The target was a DUF4065 domain-containing protein from Hyphomicrobiales: MYEARKICNFLLANYDAVEFDITNLRINKLLYFIQVGALRQTPEGIIRNHFEAWQFGPVIRPVFDAFKGYKDAPIKAPAEYLDYASGRTIPVPHDDIREDHQKIIRREFLNYSRFTTGQLVSLSHETNGPWDLVYKAYLADPTRSPRISNQIIRQHMIGENSSTVKH

The starting binder was a nanobody, numbered here sequentially along its chain: QVQLVESGGGLVQAGGSLRLSCTASGYTDSILEEAWYRQAPGKERELVAAILDGSYTEYADSVKGRFTISRDNTKNTVSLQMDSLKPEDTAVYYCNALVWDDERDTGRGFWGQGTQVTVSS

Modelled complex:
Amino acid sequence: MYEARKICNFLLANYDAVEFDITNLRINKLLYFIQVGALRQTPEGIIRNHFEAWQFGPVIRPVFDAFKGYKDAPIKAPAEYLDYASGRTIPVPHDDIREDHQKIIRREFLNYSRFTTGQLVSLSHETNGPWDLVYKAYLADPTRSPRISNQIIRQHMIGENSSTVKH
Amino acid sequence: QVQLVESGGGLVQAGGSLRLSCTASGYTDSILEEAWYRQAPGKERELVAAILDGSYTEYADSVKGRFTISRDNTKNTVSLQMDSLKPEDTAVYYCNALVWDDERDTGRGFWGQGTQVTVSS
């Protein structure tokens, strides 16, 4: 499993942010659907970080913070971290992502890039989906954490498979 | 902790305008997104407008073009300008804020007490 900013920097190195409208809001939604796709193939997925249910859909806080300065504009530079060894802020490296994981990331990115950002938010808001269950519980009791667990995502997948069965 | 105080509600004739304000106090540096919700008698609470990071906005279809959400970062105030008000806009309006809780490493939500908006025909 990878820290999410590594996957962001992989995407930014491989896809033009203006062409694909890769904004802070949009990349958070795309990461969510990448993790959903990965969870169909591995029990843990490929993203280490937790998603939270915000009004604008699932978000990873470190990713949101990394690109905050762009507001609603396309992201033009990789996420950085403070490297204590050099004392500098440097890009989060992404060259150690396994090739089989790169295939999952590329596939899910291209599949969901066909949707507008608003459509991605709406897709994440699916009635009784993982975001919807967590967000409605949060609205009823805001002291609850709005975290969307891999377990909630996997249980939603089991329900879908039971409905679609036979393939 | 964060406290949210709404103001600006009241009685107004149809076609009129009101401006709601929600001022946050306490630990406000970590506010992530804010929203206005409303609840009419006998109805579920519904989203009216939301703002994320001072830039992304979303509106319920019933208020698009009539309502505008905005944020003043220097005053930690989110406002809802409500124009062309209709009797069906009558509701208690609630401010909501999602705030980052560093100790729990998670978002936490806060609600205001609500402010009544009544639109007479």

The site combined target loops, including E52 to F56 and P142 to R147, with helical residues such as R61, F64, K68 and Y138. The binder's CDR1 lay against target W54 and Q55, CDR2 against target F56, F64 and K68, and CDR3 against target E52, W54 and the P142 loop. Binder framework residues Y37, L47 and W111 also made contact. All structures and outcomes here are model predictions, and experiments might show something different.

Each round edited the parent, the best design so far, and only a favored variant replaced it.

In round 1, I51Y/G54I was predicted to bind more tightly than the starting design. Binder G54 had made no steady contact, whereas isoleucine at this CDR2 position packed against target N24, F64, K68 and K71. Position 51 only grazed target F56 with either side chain. Nearby, binder D53 gained a salt bridge to target K68, while binder Y56 lost two hydrogen bonds. The new nonpolar packing was a plausible source of the gain, though the edits were not separated. This variant became the parent.

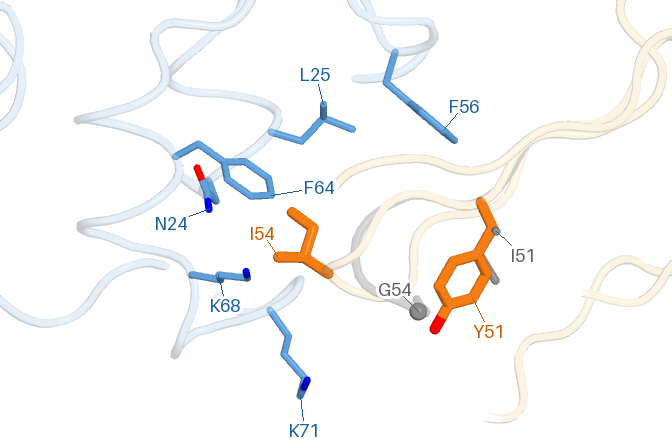
G54I and I51Y near target N24, F56, F64, K68 and K71, with the old binder laid onto the new pose, old side chains in gray, new ones in orange and target residues in blue. The close-ups each come from a single predicted structure, whose polar contacts are dashed; a bond that most other predictions lack is treated as absent in the text.

Round 2 tried Y56E/T106I, which the calculation strongly disfavored. In the parent, binder Y56 in CDR2 rested on target L25, F56 and D72, and binder T106 in CDR3 hydrogen-bonded to target E52 and S145. The variant could not be placed reliably. Glutamate may have been repelled by target D72, and isoleucine has no hydroxyl to continue threonine's bonds.

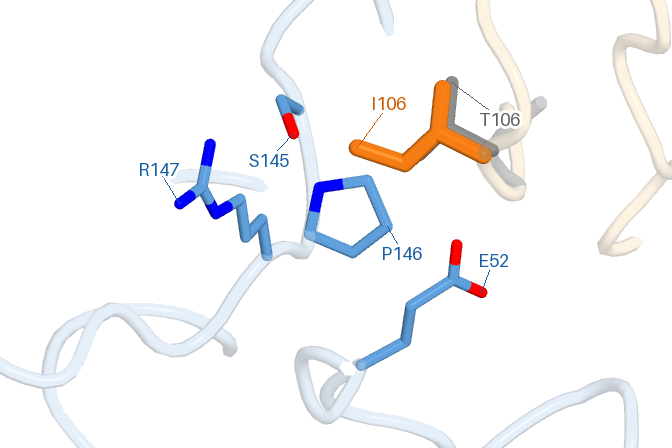
T106I beside target E52, S145, P146 and R147.

Round 3's L32Y/E58M was a better predicted binder. In CDR1, L32 had packed on target W54 and R61. Tyrosine kept those contacts, reached target F64 and D65, and hydrogen-bonded to R61 and D65, as suits a ring with a polar tip. In CDR2, M58 replaced a charge beside target F56 with a flexible nonpolar chain that also touched target Q55. Either edit could have helped, and both were carried forward.

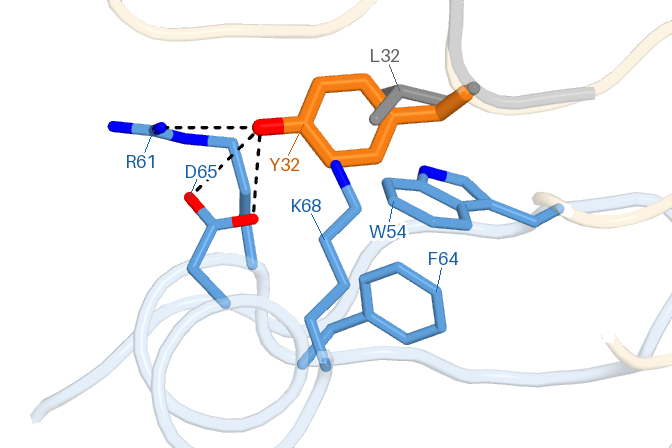
L32Y among target W54, R61, F64, D65 and K68.

In round 4, Y56E/T106R was predicted to bind far more weakly. With no dependable pose, there was nothing to compare with the packing of binder Y56 or the hydrogen bonds of binder T106. Glutamate at 56 was shared with round 2, which cast suspicion on an acid near target D72, but both variants had also lost the threonine.

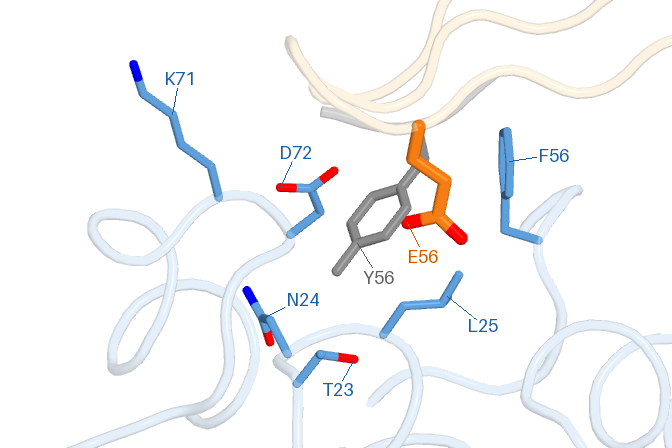
Y56E near target L25, F56 and D72, with the variant laid onto the parent's pose.

Round 5 tested Y32L/Y56F, a poorer predicted binder. Leucine at 32 touched only target W54, giving up the hydrogen bonds and the reach along the neighboring helix. Phenylalanine at 56 kept tyrosine's packing on target L25, F56 and D72, so the contacts pointed mainly to position 32. The parent stayed.

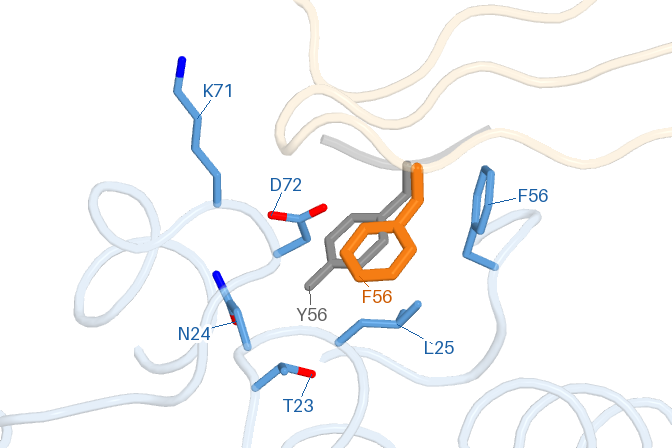
Y56F beside target T23, L25, F56 and D72.

E33S/L98R, in round 6, was heavily disfavored by the calculation. Binder E33 in CDR1 had hydrogen-bonded to the backbone of target Q55 and F56, and binder L98 in CDR3 had packed on target W54 and Y138. No convincing complex emerged. Serine was perhaps too short to reach that backbone, while arginine brought a charge to a spot where leucine had lain against aromatic rings.

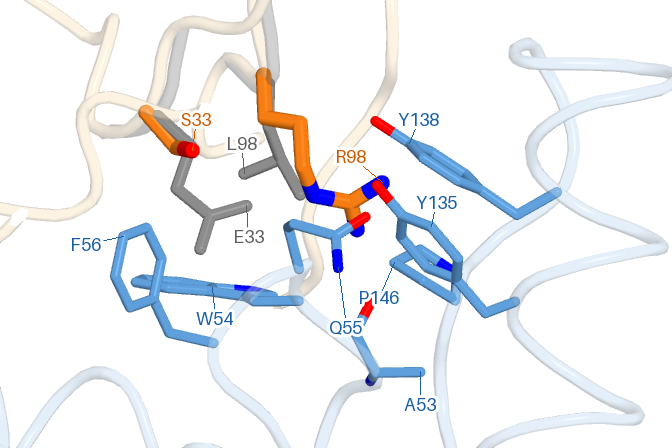
E33S and L98R near target W54, Q55, F56 and Y138, with the variant laid onto the parent's pose.

Round 7 introduced Y51I/S55G, which was predicted to bind more tightly. Binder position 51 still only brushed target F56, and glycine at 55 lost serine's marginal contact with target K71. Elsewhere, binder D105 gained a salt bridge to target R61, while binder E33 lost one hydrogen bond. The edited residues' contacts did not explain the gain, although glycine may have eased the CDR2 turn. This became the parent, with position 51 back to its original isoleucine.

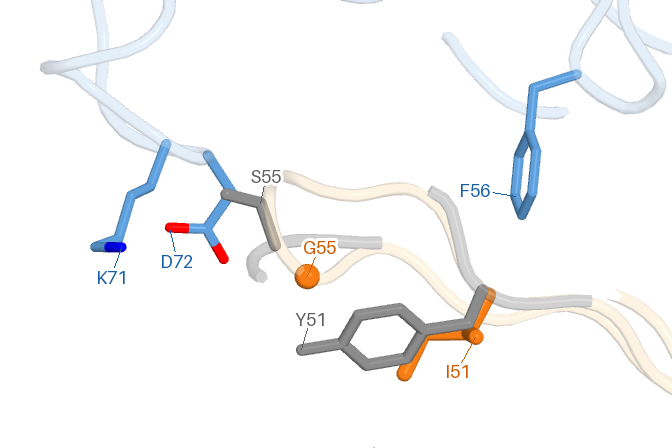
Y51I and S55G near target F56, K71 and D72.

In round 8, the calculation disfavored I54G/L98F. Glycine gave up the packing on target N24, F64 and K68 and only skimmed target K71 and D72. Phenylalanine at 98 kept target W54 but exchanged Y138 for P146, and binder T106 and G109 lost hydrogen bonds to the target's P142 loop. Both lost CDR2 packing and a disturbed CDR3 could have contributed.

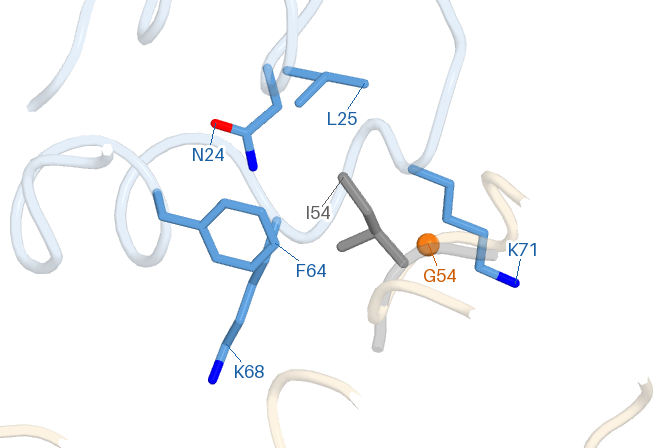
I54G beside target N24, F64, K68 and K71.

Round 9's I51W/G107H was a much poorer predicted binder. Tryptophan at 51 remained peripheral. Binder G107 in CDR3 had bonded to target E52 through its backbone, whereas histidine packed on target E52, Y138 and P146 and formed several hydrogen bonds. However, its binder neighbors R104, D105 and T106 each lost a polar contact. A side chain at 107 may have displaced the loop, so that the new contacts came at the expense of existing ones.

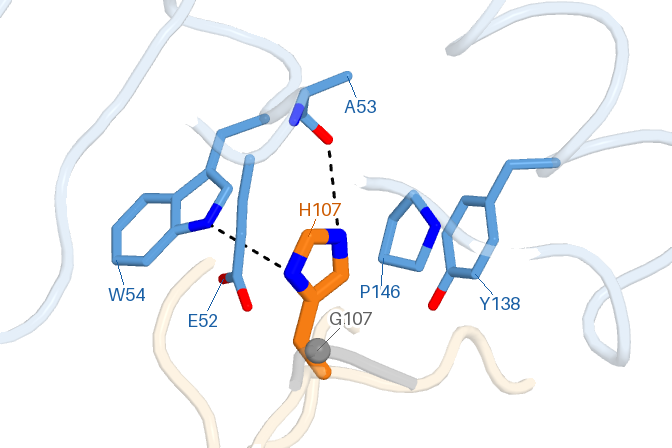
G107H among target E52, A53, W54, Y138 and P146.

Round 10 tried D53A/G107K, and it was predicted to bind much more weakly. Alanine could not keep binder D53's salt bridge to target K68, and lysine put a long charged chain where glycine had approached target E52. The pose was too uncertain to show which mattered more. Placing an opposite charge near target E52 did not rescue the pair.

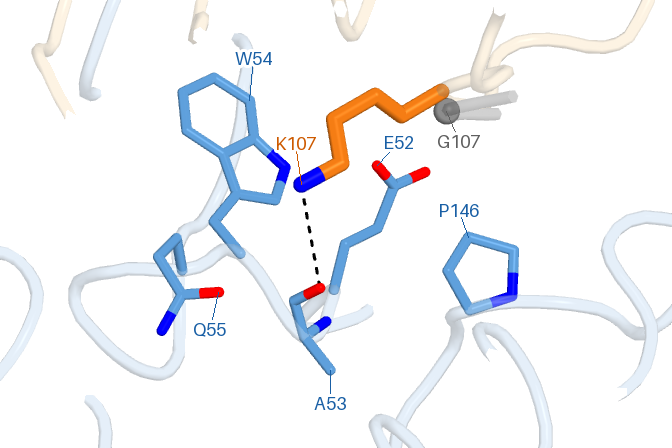
G107K near target E52, W54, Q55 and P146.

In round 11, Y32L/I54G was strongly disfavored by the calculation. Binder L32 again touched only target W54, and binder G54 again lost isoleucine's packing. The salt bridges to target K68 and R61 disappeared too. Both larger side chains had contacted target F64, so removing them together probably left that helix poorly held.

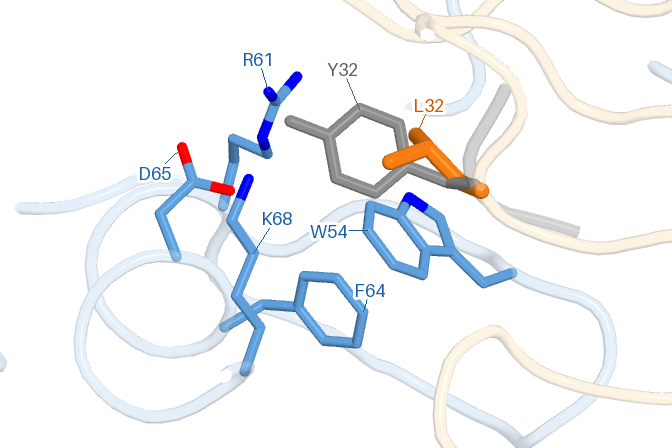
Y32L beside target W54, R61, F64 and D65.

Y32I/T57S, in round 12, was a far poorer predicted binder. Like leucine, isoleucine at 32 reached only target W54 and could not hydrogen-bond to target D65. Binder position 57 in CDR2 hardly met target F56 before or after, and CDR3 lost several polar contacts. The pattern suggested that a shorter aliphatic chain could not replace Y32, though an indirect effect of T57S remained possible.

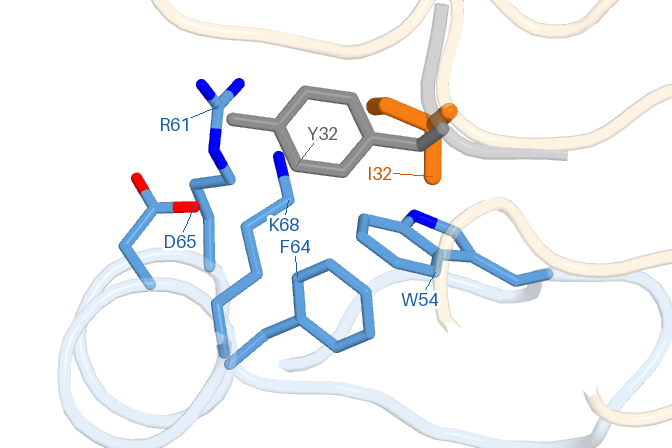
Y32I beside target W54, R61, F64 and D65.

Round 13 tested Y56L/L98F, which was predicted to bind more weakly. Leucine at 56 kept target L25 and D72 but lost target F56 and the hydrogen bond that tyrosine now made to target T23. Phenylalanine at 98 added target P146 to its contacts, yet binder T106 lost its bond to target S145, as in round 8. That repetition hinted that the larger ring unsettled CDR3.

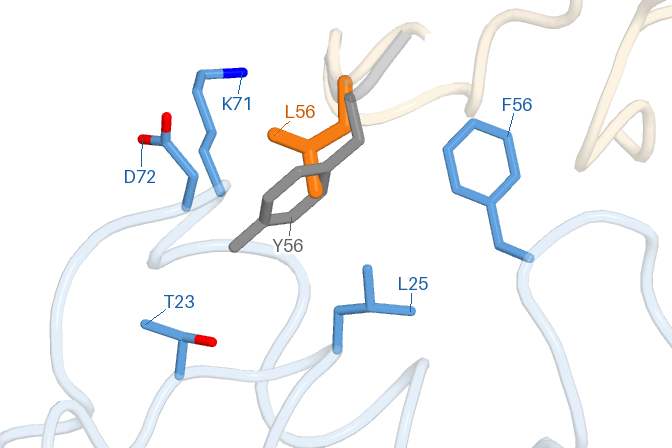
Y56L near target T23, L25, F56 and D72.

In round 14, G107I/G109Y was disfavored by the calculation. Binder I107 kept the backbone bond to target E52 and packed on target E52, W54 and P146. Binder Y109 reached target A53, Q55, Y135 and Y138, but lost glycine's backbone bonds to Y138 and P142. Binder Y37, L98 and W100 each lost a packing contact, suggesting that the added bulk crowded the existing interface.

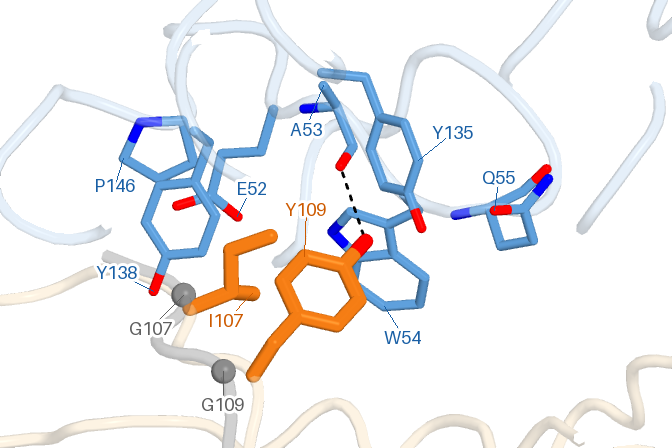
G107I and G109Y among target E52, W54, Q55, Y135, Y138 and P146.

Round 15's R108L/F110V left predicted binding about the same. Binder R108 had packed on target T143, while leucine only brushed that loop. Binder position 110 went from a glancing contact with target P142 to no steady contact. These CDR3 side chains seemed to contribute little, and even losing binder D105's salt bridge to target R61 brought no clear penalty. The parent was retained.

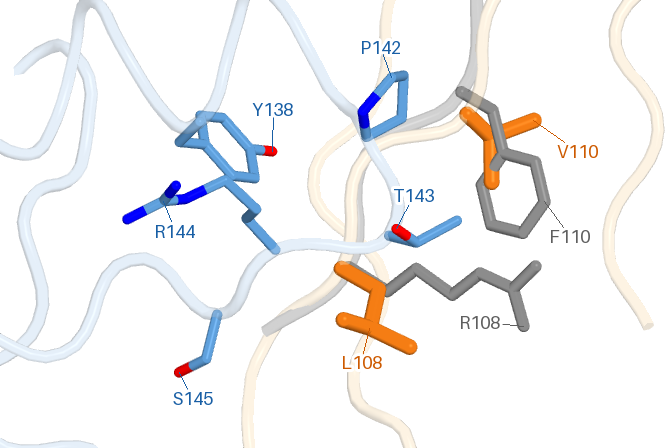
R108L and F110V near target Y138, P142, T143 and S145.

Round 16 tried E33M/L52Y, which was predicted to bind far more weakly. Methionine could not reproduce binder E33's hydrogen bond to the backbone of target Q55, and tyrosine may have been too large for binder L52's place against target W54, F56 and F64. The variant had no trustworthy pose, so both explanations remained tentative.

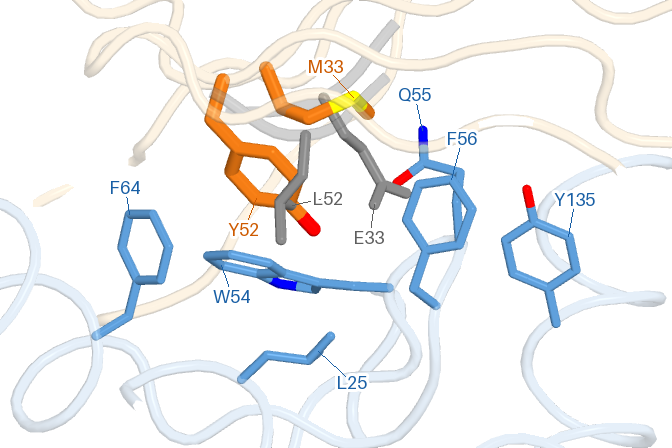
L52Y and E33M near target W54, Q55, F56 and F64.

In round 17, L52Q/Y56S was about level with the parent in the calculation. Both new CDR2 residues packed only on target F56, giving up target W54 and F64 from position 52, and T23, L25 and D72 from position 56. Binder E33 gained packing on target F56, but the contacts did not really explain the tolerance. Neither leucine at 52 nor a ring at 56 appeared essential. The parent stayed.

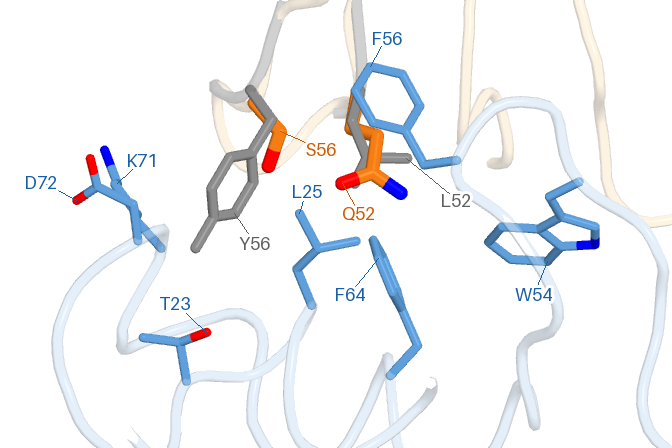
Y56S and L52Q near target L25, W54, F56, F64 and D72.

The best design came from round 7 and differed from the start by L32Y/G54I/S55G/E58M. It was a far better predicted binder than the starting nanobody, with a confidently modelled interface.

Its sequence was: QVQLVESGGGLVQAGGSLRLSCTASGYTDSIYEEAWYRQAPGKERELVAAILDIGYTMYADSVKGRFTISRDNTKNTVSLQMDSLKPEDTAVYYCNALVWDDERDTGRGFWGQGTQVTVSS

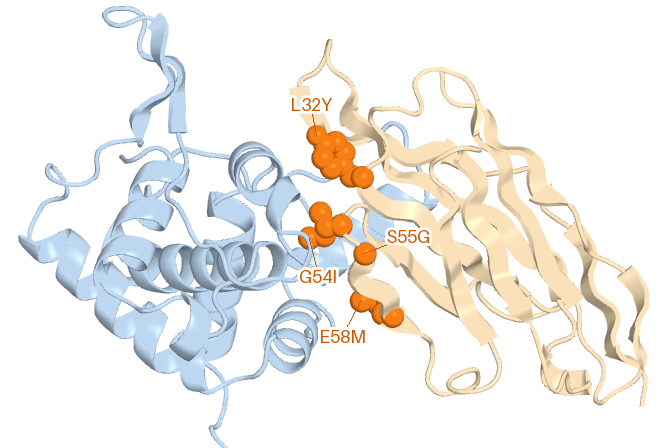
The whole final complex, with the target in pale blue, the binder in pale orange and side chains that differ from the start as orange spheres.

For this target, the predictions favored a binder that gripped the helix around target F64 from two positions: tyrosine at 32, spanning target W54 to D65 with a hydrogen bond at its tip, and isoleucine at 54, against target F64, K68 and K71. Methionine at 58 and glycine at 55 accompanied gains, though neither was tested alone. The calculations also favored keeping binder E33 at the backbone of target Q55, D53 opposite target K68, L98 against target W54 and Y138, and T106 bonded to target E52 and S145. Glycines at 107 and 109 appeared to let the CDR3 backbone make its own hydrogen bonds.

Binder positions 108 and 110 tolerated change, as did 52 and 56 when given glutamine and serine together. Since all edits came in pairs, the cautions were inferences: the predictions argued against shorter aliphatic residues at 32, glycine at 54, glutamate at 56, a large ring at 52, a charge or ring at 98, and bulky replacements for those CDR3 glycines, even when they added contacts.